Designing a minibinder against ESAT-6

The target is ESAT-6, a type VII secretion system (Wss) protein from Streptomycetaceae.

Target sequence: MADQGVTAKTSMLKRSFAEFFELRDMVDKISLEAKHINDMNLTVGGNDEIGKQYHKQVDEGTKNLTDLLRTIHATMLSVGENGEVLAATLDNANDQAGDIAKF

Starting binder sequence: QSVAARIFFIMEFAAAIKRLYKLLKEYIVAAFLKLEKEVPPEDPKARTAIAIMKEILVKRLKKAQDELEDSMIELLEDIIEEEEKEKEKKKKR

Computed backbone of the complex, before any changes:
Amino acid sequence: MADQGVTAKTSMLKRSFAEFFELRDMVDKISLEAKHINDMNLTVGGNDEIGKQYHKQVDEGTKNLTDLLRTIHATMLSVGENGEVLAATLDNANDQAGDIAKF
Amino acid sequence: QSVAARIFFIMEFAAAIKRLYKLLKEYIVAAFLKLEKEVPPEDPKARTAIAIMKEILVKRLKKAQDELEDSMIELLEDIIEEEEKEKEKKKKR
């Protein structure tokens, strides 16, 4: 009896986190769009100091988007699969954020 | 490359990336709201942990967007400054 209620709650949590896997696909598409824009700008932005800085910012922006979404998906998968891992994963995210409520 | 073309490409990239950050934020918030609805109300620690994770991720996303926008503004200012210098050089000839 209790096993079916726990299994249903776990399945609902897993389904909610499966939507984060679709975010990974969306992140890949977003990163490809930014890369295509960057590729065009490499041919037009110039090769002087301003052009190099522009190309660096585009590269860093694309990488930051991808890394952030990978972190989100990894965090949500851990919560959905292992509730006890949540505390450890949250501690890592809190260390990076610095000033969000102390735990 | 002309000054106008550089400004145009920088502004187009900034606008495209801003739209991507907005879309990502909307997906993150929607997914966390759905997760919050599925947590039992008698478990306030889990609900609080989920809300804090949402705040941390949204804050990191906004910080990354703000840093990119600041960098693009600096690039635009540098381009305008270089054009002013080139104009002054030509006047003094």
């Amino acid at each position: 009896m209790a096993d079916q209620g726990v299994t249903a709650k776990t399945s609902m949590l897993k389904r909610s986190f499966a939507e984060f896997f679709e975010l990974r696909d969306m992140v890949d598409k977003i990163s490809l769009e930014a890369k295509h824009i960057n590729d065009m700008n490499l041919t037009v932005g110039g090769n002087d100091e301003i052009g190099k800085q522009y190309h660096k910012q585009v590269d860093e922006g694309t990488k930051n988007l991808t890394d952030l979404l990978r972190t989100i998906h990894a965090t949500m998968l851990s919560v959905g699969e292992n509730g006890e891992v949540l505390a450890a994963t949250l501690d890592n995210a809190n260390d990076q954020a610095g000033d969000i409520a102390k735990f | 490359q002309s000054v106008a073309a550089r400004i145009f490409f920088i502004m187009e990239f900034a606008a495209a990336i801003k739209r991507l950050y907005k879309l990502l934020k909307e997906y993150i918030v929607a997914a966390f709201l759905k997760l919050e609805k599925e947590v039992p109300p008698e478990d306030p620690k889990a609900r609080t942990a989920i809300a804090i994770m949402k705040e941390i991720l949204v804050k990191r996303l906004k910080k990354a967007q703000d840093e990119l926008e600041d960098s693009m503004i600096e690039l635009l200012e540098d381009i305008i400054e270089e054009e002013e210098k080139e104009k002054e050089k030509k006047k003094k000839r």

Every structure and every effect on binding described here is a computational prediction, not a measurement.

The first variant changes E to F at position 38, in the binder's first helix, and ranks worse than the starting design. Neither can be placed reliably on the target, so there are no contacts to explain why. The starting design remains the parent sequence, on which the next replacement is made.

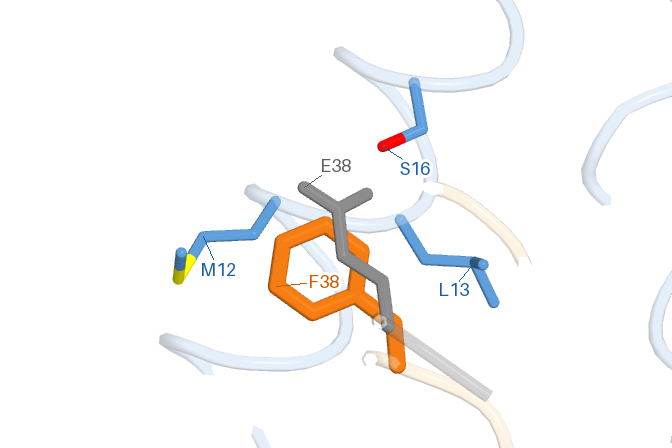
E to F at binder position 38, with the old side chain in gray, the new one in orange and target residues M12, L13 and S16 in blue. The close-ups each come from a single predicted structure, whose polar contacts are dashed; a bond that most other predictions lack is treated as absent in the text.

Replacing L with A at position 24 makes no real difference to the ranking and is not kept. With the binding mode still unsettled, this says little about what the leucine could contribute.

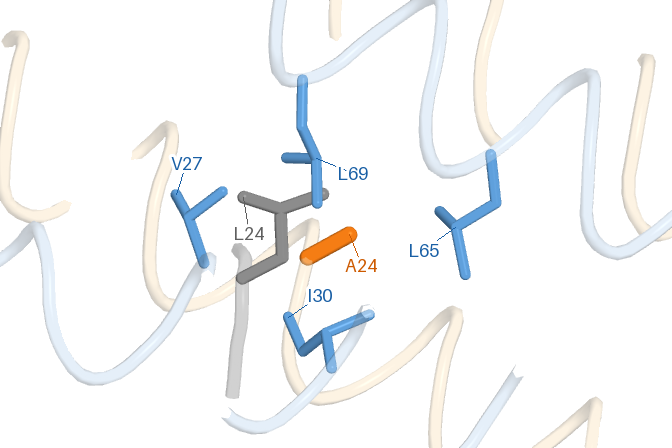
L to A at position 24, with target residues V27, I30, L65 and L69.

R to Y at position 6 is predicted to improve binding, and the binder now takes up a well-defined position. The tyrosine, early in the first helix, lies against the target's G45, I50, G51 and Y54 and hydrogen bonds to the backbone of G46 and G51. Glycines leave the main chain accessible, which probably suits a flat ring tipped with a hydroxyl. This variant becomes the parent sequence.

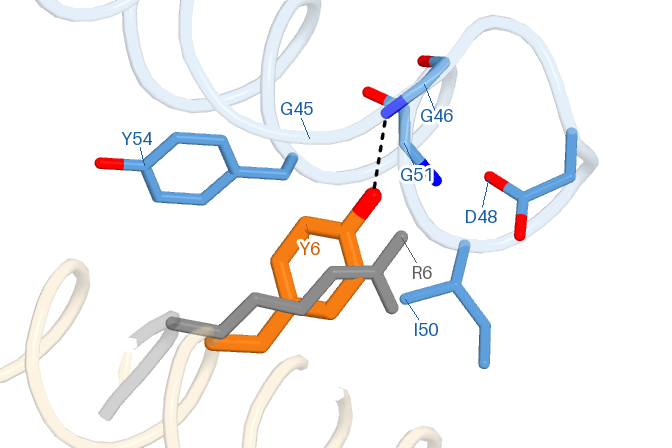
R to Y at position 6, with target residues G45, G46, D48, I50, G51 and Y54.

One helical turn along, F to A at position 9 is expected to reduce affinity. The phenylalanine rests against the target's V44 and Y54, and its backbone hydrogen bonds to that tyrosine. With only a methyl group here, the binder's placement becomes uncertain, suggesting that the ring helps hold it.

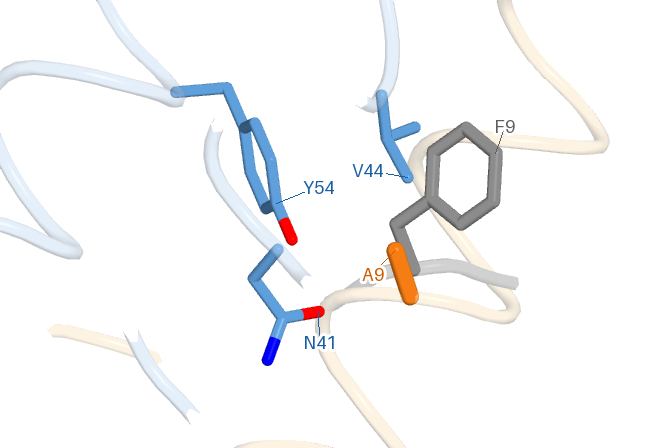
F to A at position 9, with target residues N41, V44 and Y54.

F to V at position 9 also underperforms in silico, again with no dependable binding mode. Valine is hydrophobic, but it may be too short to cover the target's V44 and Y54. The binder keeps F9.

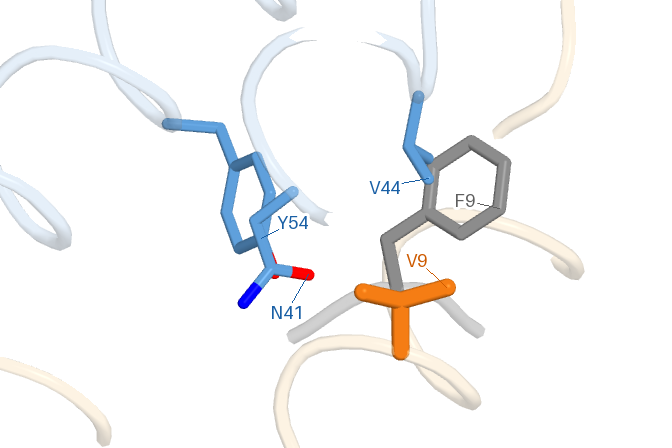
F to V at position 9, with target residues N41, V44 and Y54.

The variant with L to F at position 24 ranks far worse. In the parent sequence, the leucine now sits among the target's I30, L69 and I72, while the variant has no clear placement. Since alanine was neutral here, albeit before the binder had a defined position, excess bulk is a plausible cause.

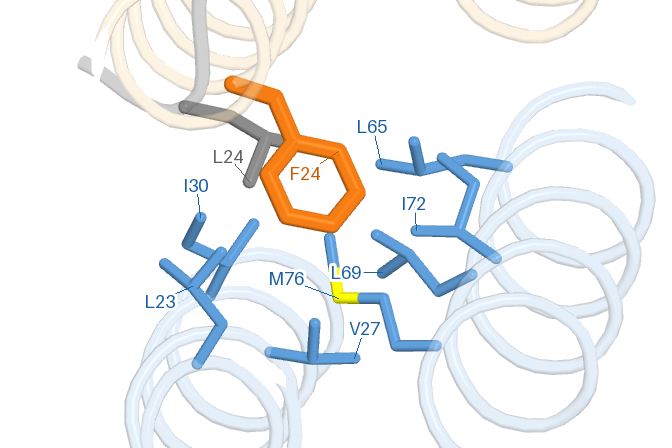
L to F at position 24, with target residues including I30, L69 and I72.

Changing F to N at position 13 is predicted to impair binding severely. The phenylalanine reaches from the first helix to the target's I37 and V58. A small polar amide is probably a poor partner for these nonpolar side chains, and the modelled complex becomes unreliable.

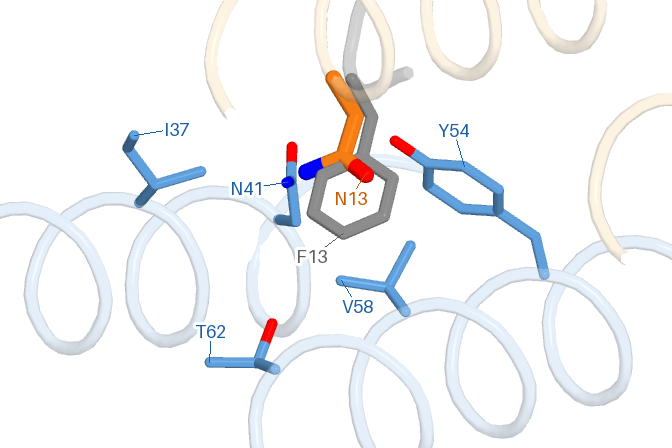
F to N at position 13, with target residues I37, N41, Y54, V58 and T62.

In the second helix, R to G at position 60 leaves predicted binding about the same. The arginine only grazes the target's L68 and T71, and glycine makes no consistent contact, so there seems little to lose. Elsewhere, binder P40 meets target K9, while binder F32 loses touch with target M76. The parent sequence stays as it is.

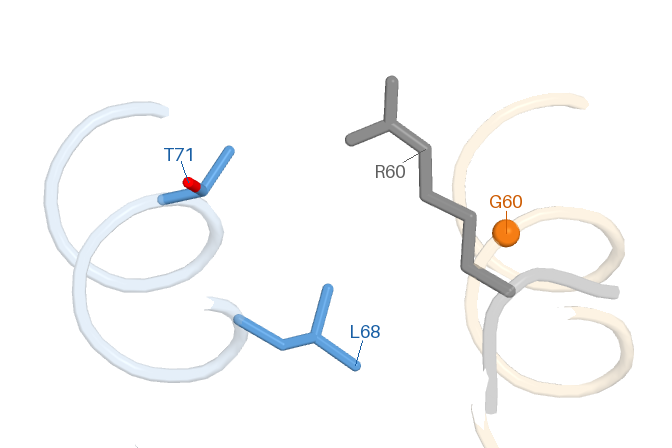
R to G at position 60, with target residues L68 and T71.

L to I at position 57, also in the second helix, ranks worse. Leucine brushes the target's I72 and M76, whereas isoleucine settles against T75. These contacts do not readily explain the decline.

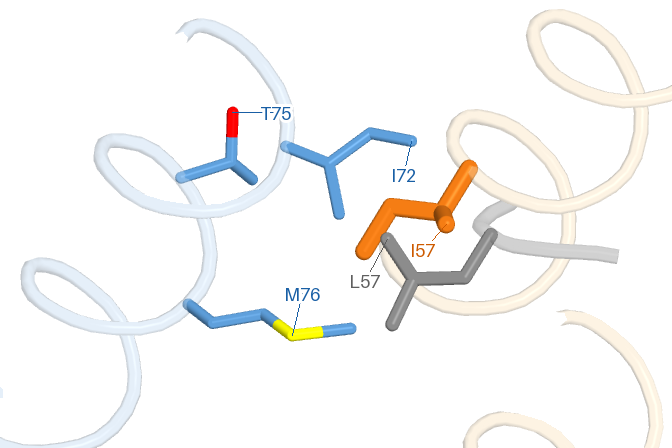
L to I at position 57, with target residues I72, T75 and M76.

With K to E at position 45, near the start of the second helix, the ranking is essentially unchanged. Lysine has no regular partner on the target. Glutamate reaches target N94, but binder F32 loses its contact with target M76. The charge reversal is not carried forward.

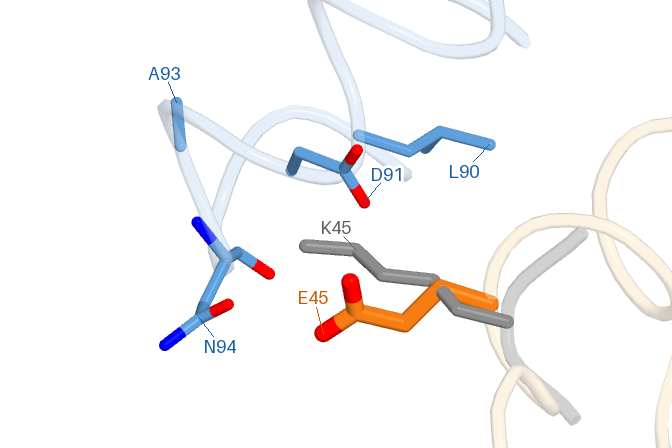
K to E at position 45, with target residues L90, D91, A93 and N94.

F to Y at position 9 ranks level with the parent sequence and is not adopted. Tyrosine preserves the contacts with the target's V44 and Y54, though the backbone hydrogen bond disappears. Alongside the alanine and valine results, this suggests that the aromatic ring is what matters here.

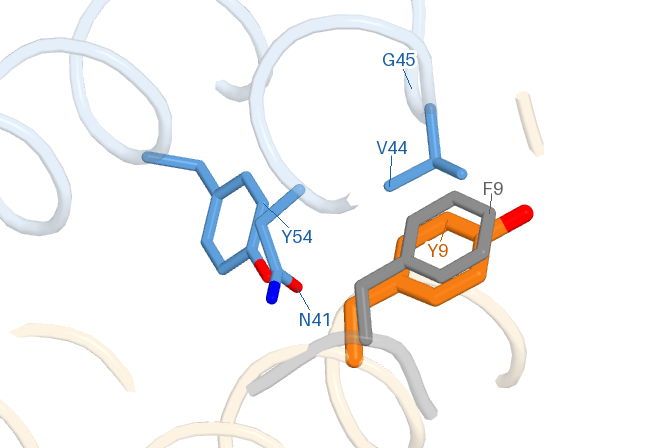
F to Y at position 9, with target residues N41, V44, G45 and Y54.

L to P at position 35 is expected to reduce affinity sharply. The leucine, late in the first helix, touches the target's S16 and F17, and with proline the binder no longer docks convincingly. Proline lacks the backbone NH needed for helical hydrogen bonding, so it may distort this stretch.

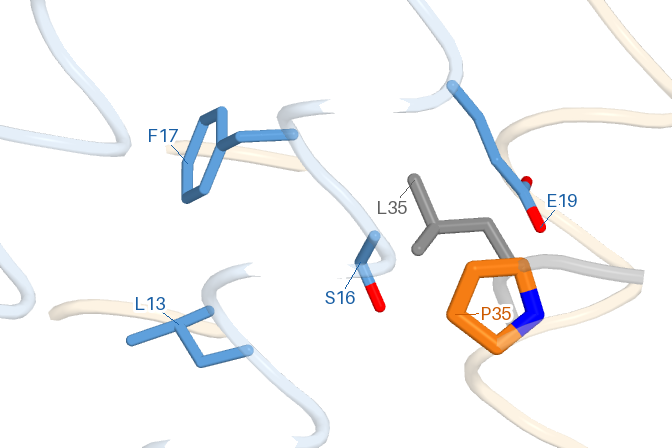
L to P at position 35, with target residues L13, S16, F17 and E19.

L to A at position 35 outperforms the parent sequence in silico by a wide margin. Leucine's contacts with the target's S16 and F17 give way to a light touch on S16 and F20, and binder F32 loses target M76. The contacts alone do not explain the gain, but a small residue that favors a helix may let this end of the binder sit more comfortably. A35 is carried forward.

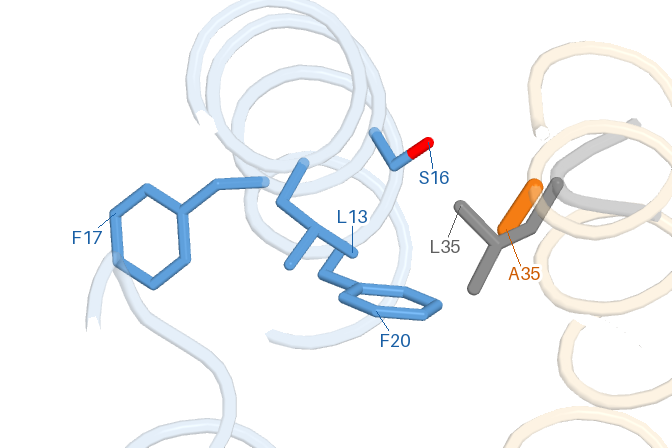
L to A at position 35, with target residues L13, S16, F17 and F20.

Replacing F with G at position 13 ranks far worse. The ring now contacts the target's I37, N41 and V58, and without it the binding mode is uncertain. As with asparagine, the likely cost is lost hydrophobic packing, and glycine may also loosen the helix.

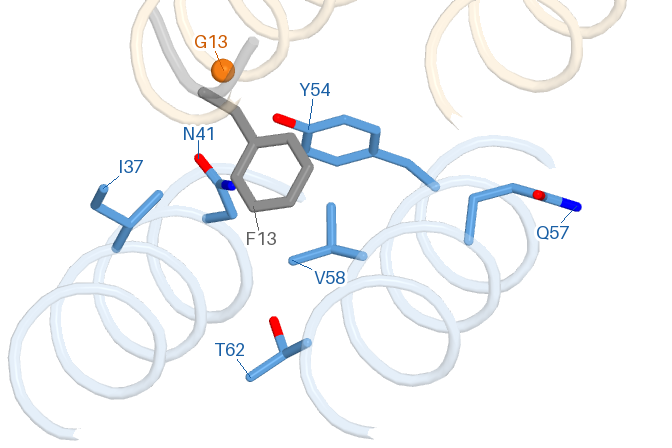
F to G at position 13, with target residues including I37, N41 and V58.

L to I at position 61, in the second helix, is expected to enhance affinity. Isoleucine makes less contact with target L68 than leucine does, so the benefit may be indirect. In the first helix, binder Y27 gains target I30, binder F32 regains target M76, and the backbone of binder A35 hydrogen bonds to target S16, although binder F13 loses target N41. Perhaps the differently branched side chain adjusts how the helices sit. I61 joins the parent sequence.

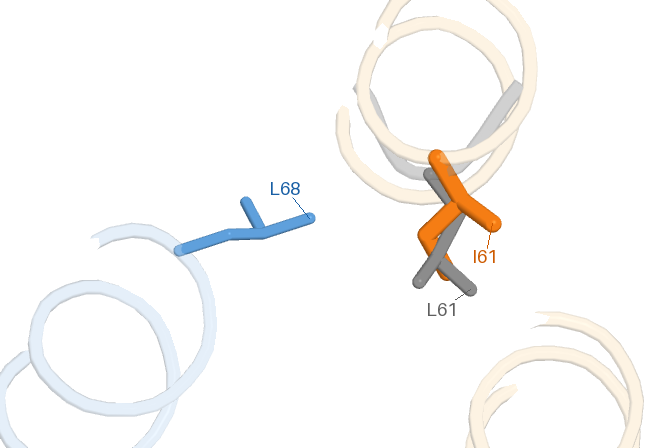
L to I at position 61, with target residue L68.

I to K at position 28 is predicted to impair binding greatly. The isoleucine, in the first helix, lies against the target's L23, and the variant cannot be placed with confidence. Burying a charge against this nonpolar surface would probably be costly.

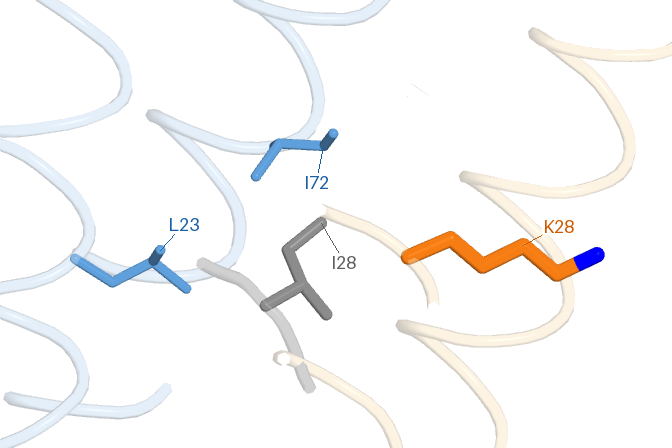
I to K at position 28, with the variant laid onto the parent sequence's pose beside target residues L23 and I72.

E to R at position 38 has little effect on predicted affinity. Glutamate touches the target's R15 and S16 and hydrogen bonds to the S16 backbone, but lies near the negative E19. Arginine forms a salt bridge with target E19 and hydrogen bonds to the backbone of target R15, yet sits against that residue's positive charge. Binder A35 also loses its hydrogen bond, and binder P40 and D43 lose target K9. The gains and losses appear to cancel, and the binder keeps E38.

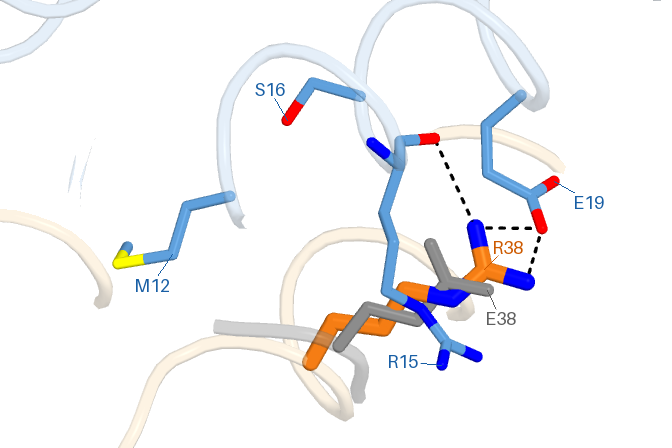
E to R at position 38, with target residues M12, R15, S16 and E19.

A to H at position 35 underperforms in silico. Histidine retains contact with the target's F20 and hydrogen bonds to E19, but gives up alanine's interactions with S16. Binder E38 and P40 also lose target R15 and K9, respectively. As with leucine, the larger side chain seems to hinder a close fit.

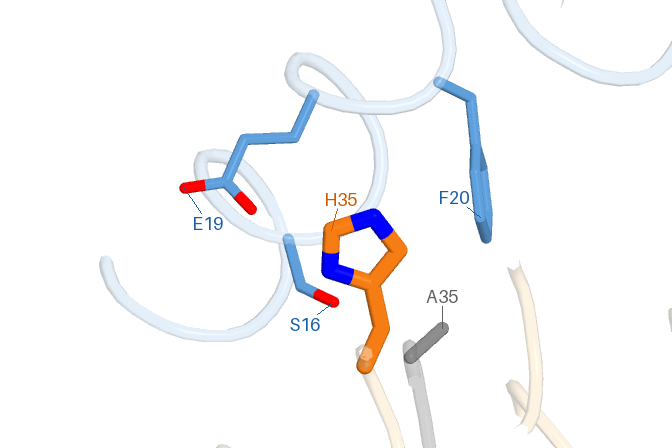
A to H at position 35, with target residues S16, E19 and F20.

F to Y at position 13 ranks better and is kept. The ring still lies against the target's I37 and V58, and trades contact with G61 for N41. Tyrosine also hydrogen bonds to the backbone of target V58 and T62 and to the T62 side chain. It probably succeeds by adding polar anchoring to the packing that asparagine and glycine cannot supply.

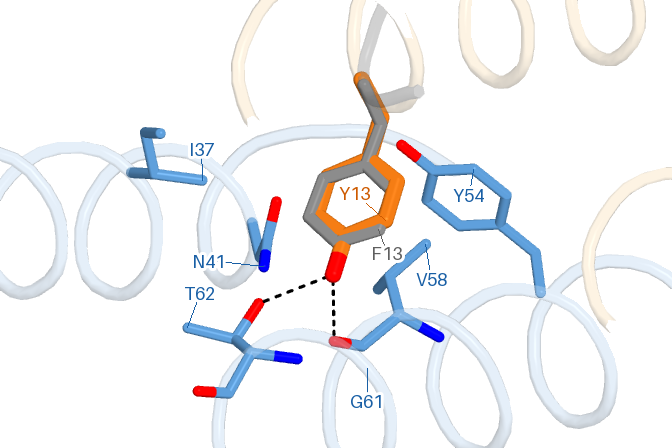
F to Y at position 13, with target residues I37, N41, Y54, V58, G61 and T62.

The best design overall combines R to Y at position 6, F to Y at position 13, L to A at position 35 and L to I at position 61. It ranks far better than the starting design, and its interface is predicted with confidence.

Final binder sequence: QSVAAYIFFIMEYAAAIKRLYKLLKEYIVAAFLKAEKEVPPEDPKARTAIAIMKEILVKRIKKAQDELEDSMIELLEDIIEEEEKEKEKKKKR

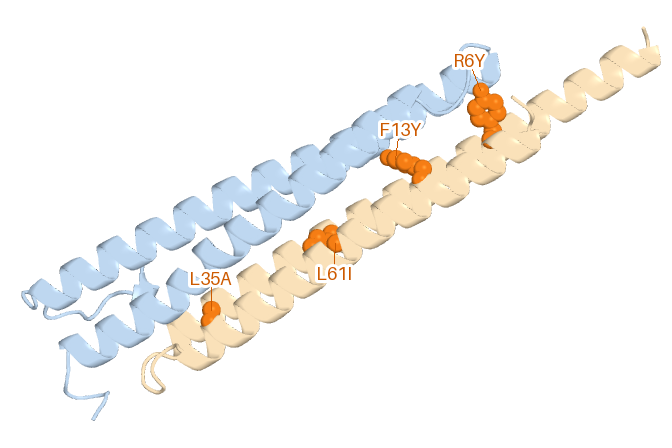
The final complex, with the target in pale blue, the binder in pale orange and the side chains that differ from the start as orange spheres.

Against this target, the predictions favor a long first helix with aromatic residues at one end, a hydrophobic middle and a small residue near the other end. Tyrosine is preferred at binder positions 6 and 13, where it can both pack and hydrogen bond to the target's backbone. Position 9 accepts either phenylalanine or tyrosine against target V44 and Y54. In the middle, binder L24 suits target I30, L69 and I72, and binder I28 suits target L23. Alanine does best of the residues tried at position 35, facing target S16 and F20.

The final model also has binder L20 and F32 in the hydrophobic strip, and salt bridges from binder R19 and K34 to target E33 and E19, though no variant tests these. In the second helix, isoleucine is favored over leucine at position 61, and the reverse holds at 57. The charge changes tried at 38, 45 and 60 bring no predicted benefit. Above all, the predictions argue against removing the ring at 9 or 13, or introducing a bulky ring at 24, a positive charge at 28, or a proline or large side chain at 35.